Client: A phenylalanine on a strand near the target's C terminus meets a nanobody loop through both its ring and its backbone. The target is a YflN-like MBL-fold protein.

Target sequence: MINLKIISTGSKGNAVLLDNQILIDCGVPYCRLSALADRIKYIFLTHRHSDHLNTSTLRRLCTEHPSIKVIYNRYLAGALYKDCSDFIFKSSFITEPRKWYQIGAVTFENEMLIHDVQNCAWKIFIKSNYGDTFRVIYATDTNSLEHIRAKGYELYLIEANYDKDEIIKRMKEKTACGGYMYEDRVLKTHLSKQQADEWLYKNMCEYSSFIYMHTHEDSHED

Starting nanobody: QVQLVESGGGLVQPGGSLRLSCAASGFTFRRRPMYWVRQPPGKGLEWVSGINHGNTLVIYADSVEGRFTIIRDNDKKMVYLQMTSLKTEDTAVYYCAKGMPLYFFSGDGYEGQGTQVTVSS

This is the structural model for those sequences.
């Protein structure tokens, strides 16, 4: 039985605790994690935006819990060495895209995503004491998943930032009123619900579960 | 027609335990995530816990994590909520609800009358 805790998802910050030990992103203040910090063994980072990577939070987690492994793709090393050089070297596990790694019962791989900064999807496989494997994909902050294959996973944590029809309606209203067009940037940098649903249909099986991440309205924060 | 029948509530002292039951019928139970919600006196509904259709994934509200355990039995079409270390704040009417197919975060809403849990000295 895998426990999932969505600490936050969306513009306020992103942090998900999987299996009571795997933190995916840390874009939240430390006070949101302090009661959970003793459980955390792995921190997976996707990209450098502050709603995914709060360096003060990361510093405190790693210095108070030196056994934590911070797992990230090589493209984050420059930013982490700049801002986190005082602690990050002891904690780092640096990955390459499309290569599988294993630490204990956790096997993982990443694939590059299309975003305004370098970003990746995390594929995380958790082996139970009974030998069963629980397969998770986490993918946010991208405008396409067409190159990603994750068939038959147990859990899909996939961005559905906006509804395509609703954003087009707002763009038409703003064009008529001369309003600022933030929606153009969202279309280029984030996944629609329709895109997410199409991709999920191709990859999910009857035993799969999914949760929308990083929604524009932040509706799942309730 | 969908039916969700909650039972097992009662009066209990702080620190006590209860096990709530939910009998489900009228839908394909093993294909739906299931969850518990509660309504404290004079307040709106609050989400408590959920379990996926595959019996592999659980989520708990922060206020109940470590004290409550959600359990499902697909053969019996039953959902349970094992509650321990009960607090006066846990006083509420408890309802079970079915979720949307495959989507683990939200449900269609509750259908039953609920079961009252009262935690008081």
């Amino acid at each position: 039985m895998i426990n999932l805790k969505i600490i936050s998802t969306g513009s306020k910050g992103n942090a998900v605790l999987l299996d009571n030990q795997i933190l995916i992103d840390c874009g939240v203040p430390y006070c949101r994690l302090s009661a959970l910090a003793d459980r955390i063994k792995y921190i997976f980072l996707t990209h450098r935006h502050s709603d995914h990577l709060n360096t003060s939070t990361l510093r405190r987690l790693c210095t108070e819990h030196p056994s934590i492994k911070v797992i990230y793709n090589r493209y984050l090393a420059g930013a982490l060495y700049k801002d986190c050089s005082d602690f990050i070297f002891k904690s780092s596990f640096i990955t390459e895209p499309r290569k599988w790694y294993q630490i204990g019962a956790v096997t993982f791989e990443n694939e590059m995503l299309i975003h305004d900064v370098q970003n990746c999807a995390w594929k995380i496989f958790i082996k139970s004491n009974y030998g069963d494997t629980f397969r998770v994909i986490y993918a946010t902050d991208t405008n396409s998943l067409e190159h990603i294959r994750a068939k038959g996973y147990e859990l899909y944590l996939i961005e559905a930032n906006y509804d395509k029809d609703e954003i087009i309606k707002r763009m038409k209203e703003k064009t008529a009123c001369g309003g600022y067009m933030y929606e153009d940037r969202v279309l280029k940098t984030h996944l629609s619900k329709q895109q997410a649903d199409e991709w999920l249909y191709k990859n999910m099986c009857e035993y799969s579960s999914f949760i929308y991440m990083h929604t524009h309205e932040d509706s799942h924060e309730d | 027609q969908v039916q969700l029948v909650e039972s097992g509530g009662g009066l209990v002292q702080p620190g006590g335990s209860l096990r709530l039951s939910c009998a489900a019928s009228g839908f394909t139970f093993r294909r739906r995530p299931m969850y518990w919600v509660r309504q404290p006196p004079g307040k709106g509904l609050e989400w408590v816990s959920g379990i996926n259709h595959g019996n592999t994934l659980v989520i708990y509200a922060d206020s109940v994590e470590g004290r409550f355990t959600i359990i499902r039995d697909n053969d019996k079409k039953m959902v349970y909520l094992q509650m321990t270390s009960l607090k006066t704040e846990d006083t509420a009417v408890y309802y079970c609800a079915k979720g949307m197919p495959l989507y683990f975060f939200s449900g269609d809403g509750y259908e039953g009358q609920g079961t009252q849990v009262t935690v008081s000295s």

What holds them together?

Consultant: Every structure and shift in binding here is computed, with none measured. That residue is target F210, which pairs backbones with binder L102 and F104. Binder T56 and V58 pair with target I2 and L4, while binder D62 and E65 form salt bridges with target K5.

Client: Binder T56 also rests against target F134, and binder P101 grazes target F210. What do T56L and P101F do?

Consultant: Predicted affinity decreases sharply, so the start remains the running best. Both new residues keep the old contacts, which leaves the drop unexplained.

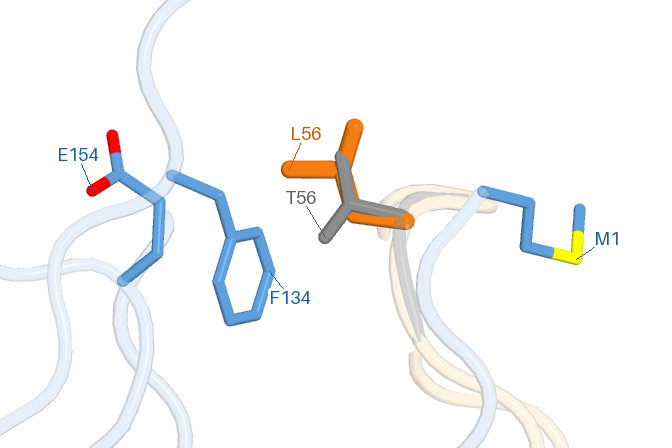
Binder T56L beside target M1, F134 and E154, with the old side chain gray, the new one orange and target residues blue. Dashes in these pictures mark polar contacts in a single prediction; some don't hold up in repeat predictions, and the text doesn't count them.

Client: And T56R alone, at that spot against target I2 and F134?

Consultant: It is predicted to stabilize the complex and becomes the running best. Arginine keeps those contacts, adding a salt bridge to target E154 and a hydrogen bond to the backbone of target T133. Its reach and charged tip probably account for the gain.

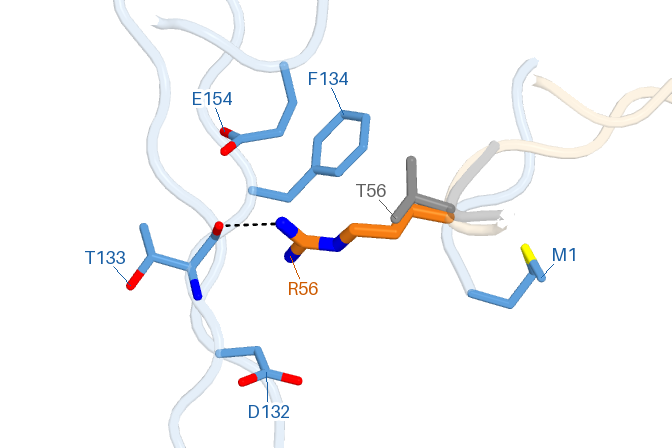
Binder T56R with target T133, F134 and E154.

Client: From there, what about R56L, replacing the partner of target T133 and E154?

Consultant: Predicted affinity falls steeply, and R56 stays. Leucine still meets target I2 and F134 but loses both added polar contacts, suggesting that hydrophobic packing cannot replace them.

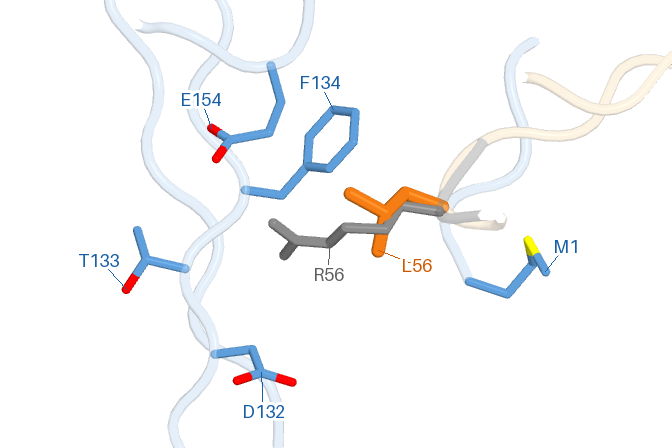
Binder R56L near target T133, F134 and E154.

Client: Consider R56V, V58L and F105L. Binder R56 reaches target E154, V58 lies along target residues 1 to 4, and F105 touches target I6 and I211.

Consultant: Together they are predicted to destabilize the complex greatly. The nanobody cannot be placed reliably, so its contacts are unknown, and no single mutation can be blamed.

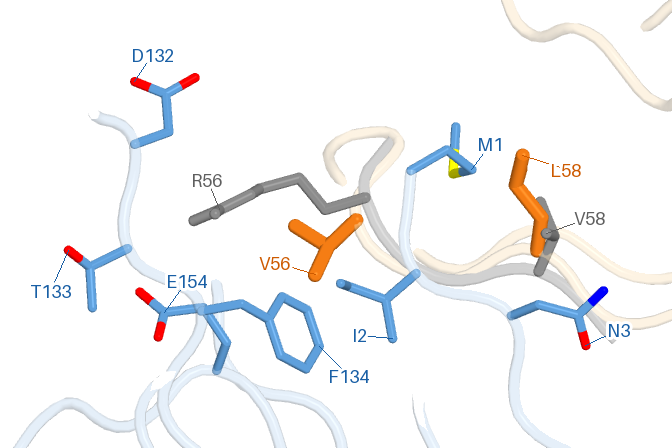
Binder R56V and V58L, overlaid on the earlier design's pose, near target M1, N3 and E154.

Client: What about R56N with Y103W? The arginine pairs with target E154, and the tyrosine lies against target F210, I211 and Y212.

Consultant: A large decrease in predicted affinity leaves the T56R design as the running best. This model also lacks a trustworthy binding arrangement, so contacts offer no explanation.

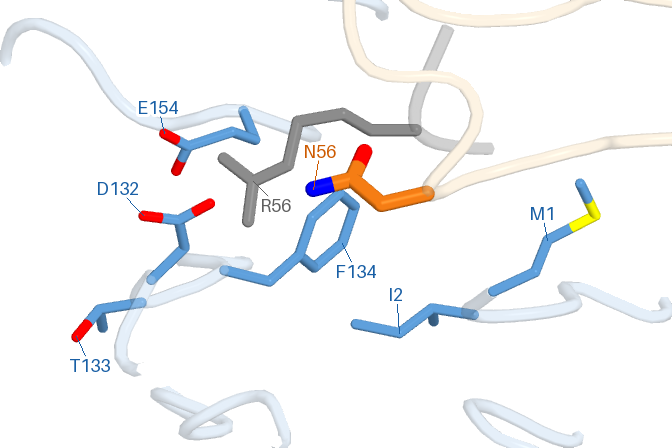
Binder R56N with target I2, F134 and E154.

Client: Suppose R56W replaces that partner of target E154, while P101L changes a proline with no lasting target contact.

Consultant: Predicted affinity decreases, and neither is kept. Tryptophan spreads over target I2, F134, E154 and L155 without arginine's polar side-chain bonds, and leucine finds no steady partner. Binder H53 also loses contact with target Y207 and S208. The extra packing apparently cannot cover the losses.

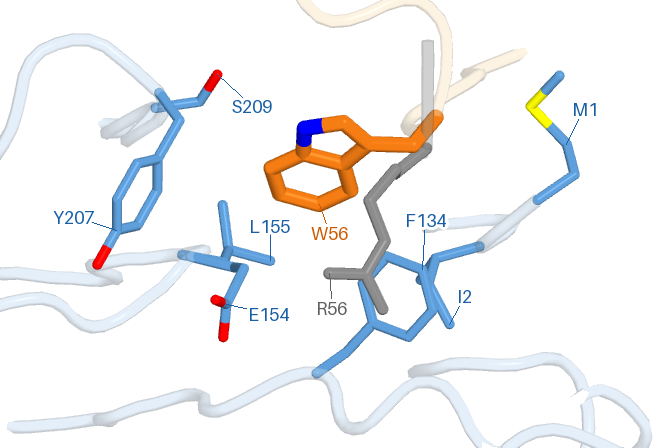
Binder R56W among target I2, F134, E154 and L155.

Client: Binder H53 hydrogen-bonds to the target backbone from E206 to S208, and binder L102 touches target M204 and F210. How do H53N and L102H fare?

Consultant: Predicted affinity increases, and both join the running best. Binder H102 keeps leucine's contacts, adds packing against target E206 and S208, and hydrogen-bonds to the latter's backbone. Binder N53 retains only the bond to target E206, and binder N52, Y103 and F104 shed contacts. Histidine may suit this partly polar patch, but the mutations' effects cannot be separated.

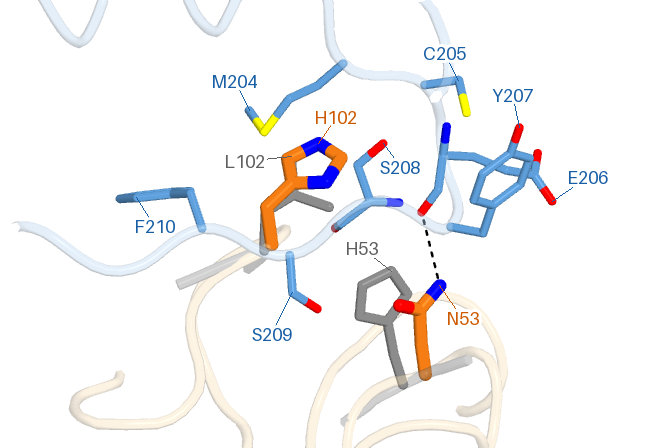
Binder L102H and H53N along target M204, E206, S208 and F210.

Client: And N52L with R56V? Binder N52 now only brushes target Y207 and S209, while R56 holds target T133, F134 and E154.

Consultant: That pair is predicted to destabilize the complex severely and is dropped. Leucine settles against target S209, but valine keeps only the backbone bond to target I2, and binder N53 releases target E206. Those losses probably outweigh the new packing.

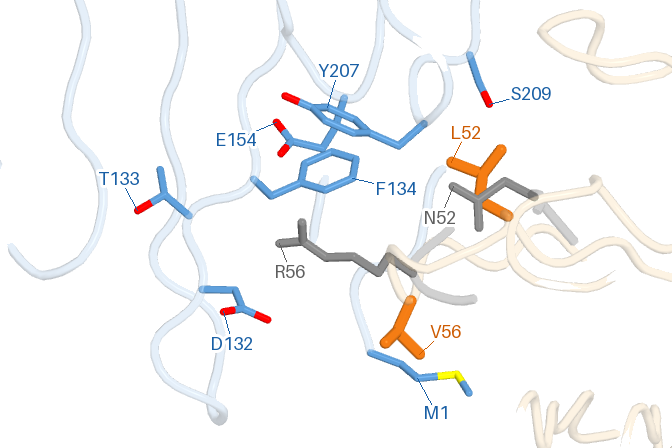
Binder R56V and N52L with target F134, E154, Y207 and S209.

Client: Take R56F, I59F and H102F, whose old side chains meet target E154, L4 and S208, respectively.

Consultant: Predicted affinity drops far below the running best. The salt bridge to target E154 and histidine's bond to target S208 disappear, and binder F59 only skims target N3 and L4. Binder R31 loses a salt bridge too, although N52 and N53 gain hydrogen bonds. Nonpolar rings may be poor partners for these polar groups.

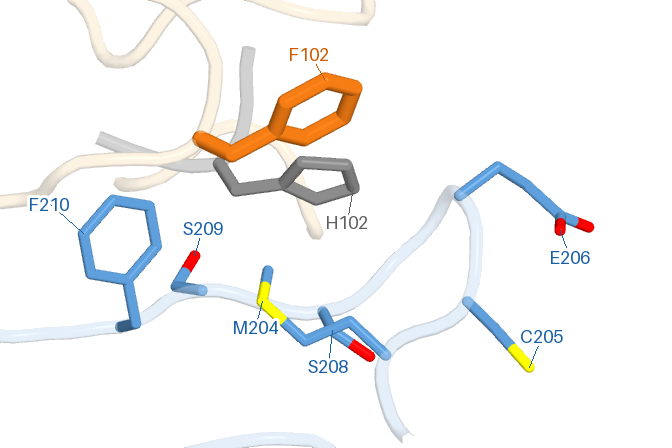
Binder H102F beside target M204, E206, S208 and F210.

Client: What of R31K, N55G and Y103E? Binder R31 bridges to target E206, N55 grazes target M1, and Y103 leans on target F210.

Consultant: Predicted affinity is essentially unchanged, so the running best stands. Lysine loses the bridge, glycine still grazes target M1, and glutamate touches target F210 and Y212. Contacts regained by binder N52 and F104 may offset the loss.

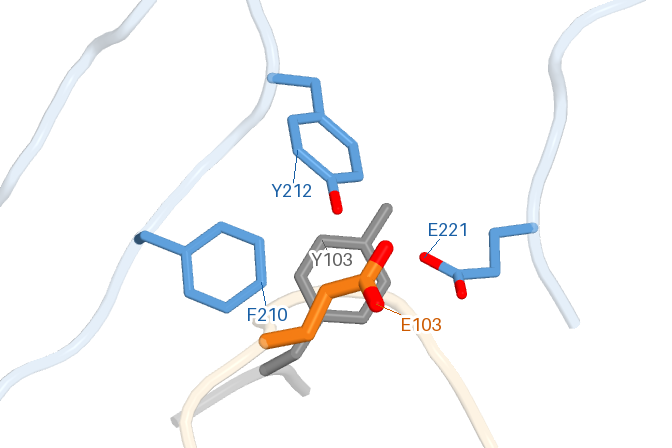
Binder Y103E with target F210, Y212 and E221.

Client: How about N53G, R56E and V58Y? The old residues contact target E206, E154 and the first four target residues, respectively.

Consultant: They are predicted to destabilize the complex strongly, and none is carried forward. Glycine loses its hydrogen bond, and tyrosine no longer touches target N3. Glutamate puts a negative charge beside target E154, so repulsion plausibly contributes.

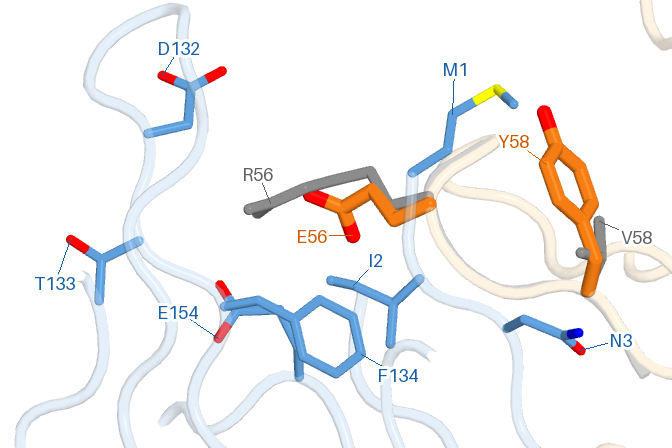
Binder R56E and V58Y near target M1, N3 and E154.

Client: Now R31K, R56S and Y103Q, changing the partners of target E206, E154 and F210?

Consultant: Predicted affinity holds about level, and the running best stays. Both salt bridges go, though serine keeps target I2 and F134 and glutamine touches target F210 and Y212. New hydrogen bonds from binder N52 and N53 to target S209 may compensate. Arginine thus appears dispensable in this combination, perhaps because a small polar substitute is easier to accommodate.

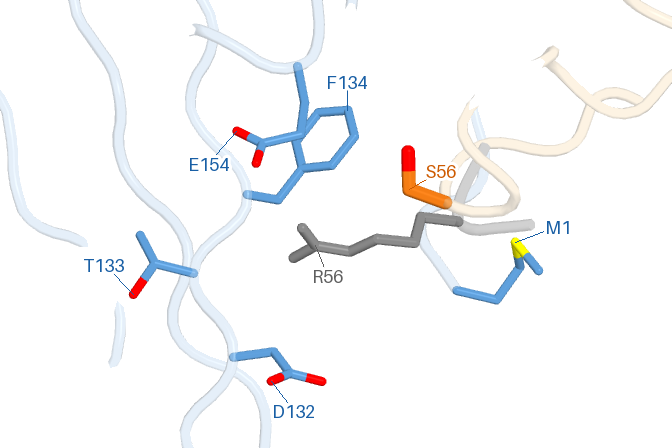
Binder R56S beside target T133, F134 and E154.

Client: Binder G54 and F104 have no persistent target contact, while Y103 touches target F210. What happens with G54A, Y103Q and F104I?

Consultant: This design is predicted to stabilize the complex and becomes the running best. Alanine meets target Y207, glutamine keeps target F210, isoleucine has no steady partner, and binder N52 regains its bond to target S209. The added methyl group may help, but no mutation earns the credit alone.

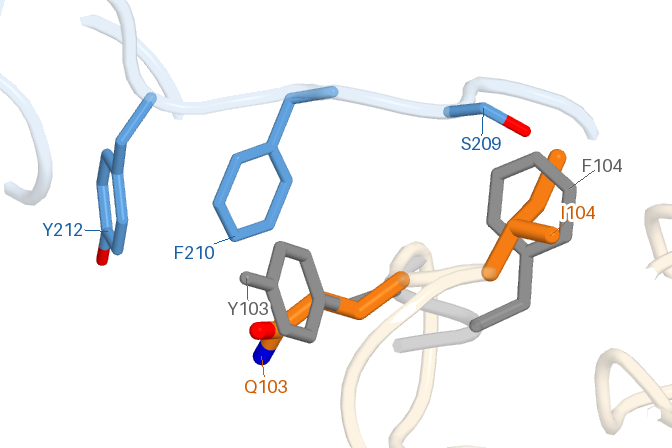
Binder Y103Q and F104I with target S209, F210 and Y212.

Client: And F105Y, where the binder's ring sits against target I6 and I211?

Consultant: There is no appreciable change in predicted affinity, so F105 stays. Tyrosine keeps target I211 but loses I6, suggesting some tolerance there.

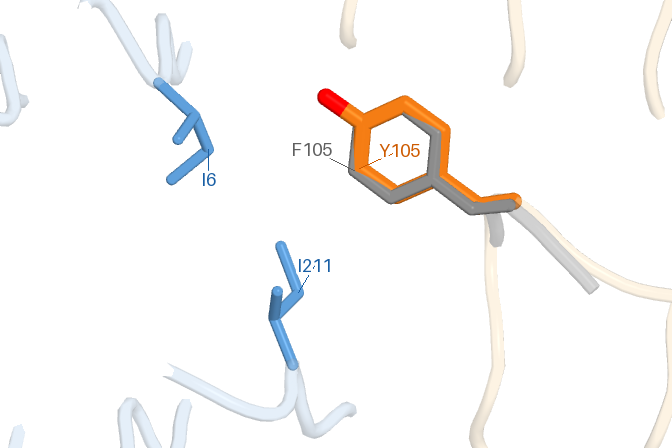
Binder F105Y beside target I6 and I211.

Client: Which design is best overall?

Consultant: The one carrying H53N, G54A, T56R, L102H, Y103Q and F104I. Its predicted affinity is far above the start's, and its interface is modelled with confidence.

Final sequence: QVQLVESGGGLVQPGGSLRLSCAASGFTFRRRPMYWVRQPPGKGLEWVSGINNANRLVIYADSVEGRFTIIRDNDKKMVYLQMTSLKTEDTAVYYCAKGMPHQIFSGDGYEGQGTQVTVSS

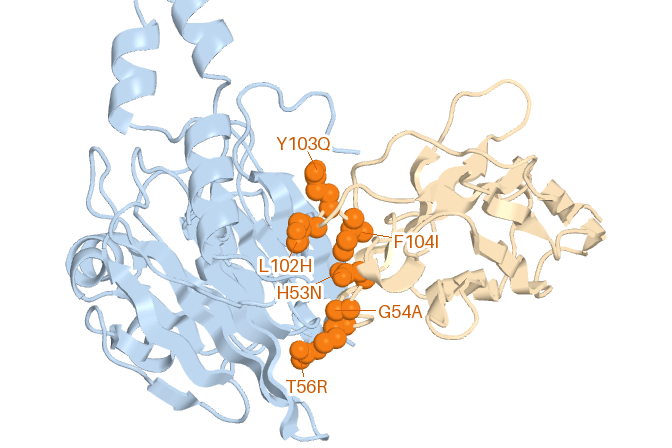
The whole final complex, with the target pale blue, the binder pale orange and side chains that differ from the start as orange spheres.

Client: So what does this target want from a binder?

Consultant: The predictions favor backbone pairing at two places: binder 56 and 58 with target I2 and L4, and binder 102 with target F210. Binder L57, V58, I59 and F105 supply hydrophobic packing. Acidic binder D62 and E65 meet the target's K5 and R39 patch, though neither is varied here.

The clearest preference is arginine at binder 56, reaching target T133 and E154. As parts of combinations, the predictions also favor histidine at binder 102 with asparagine at 53, and alanine at 54 with glutamine at 103 and isoleucine at 104. They argue against hydrophobic or acidic residues at binder 56 and, less certainly, against extra bulk at 58 and 59, which appears only alongside other mutations.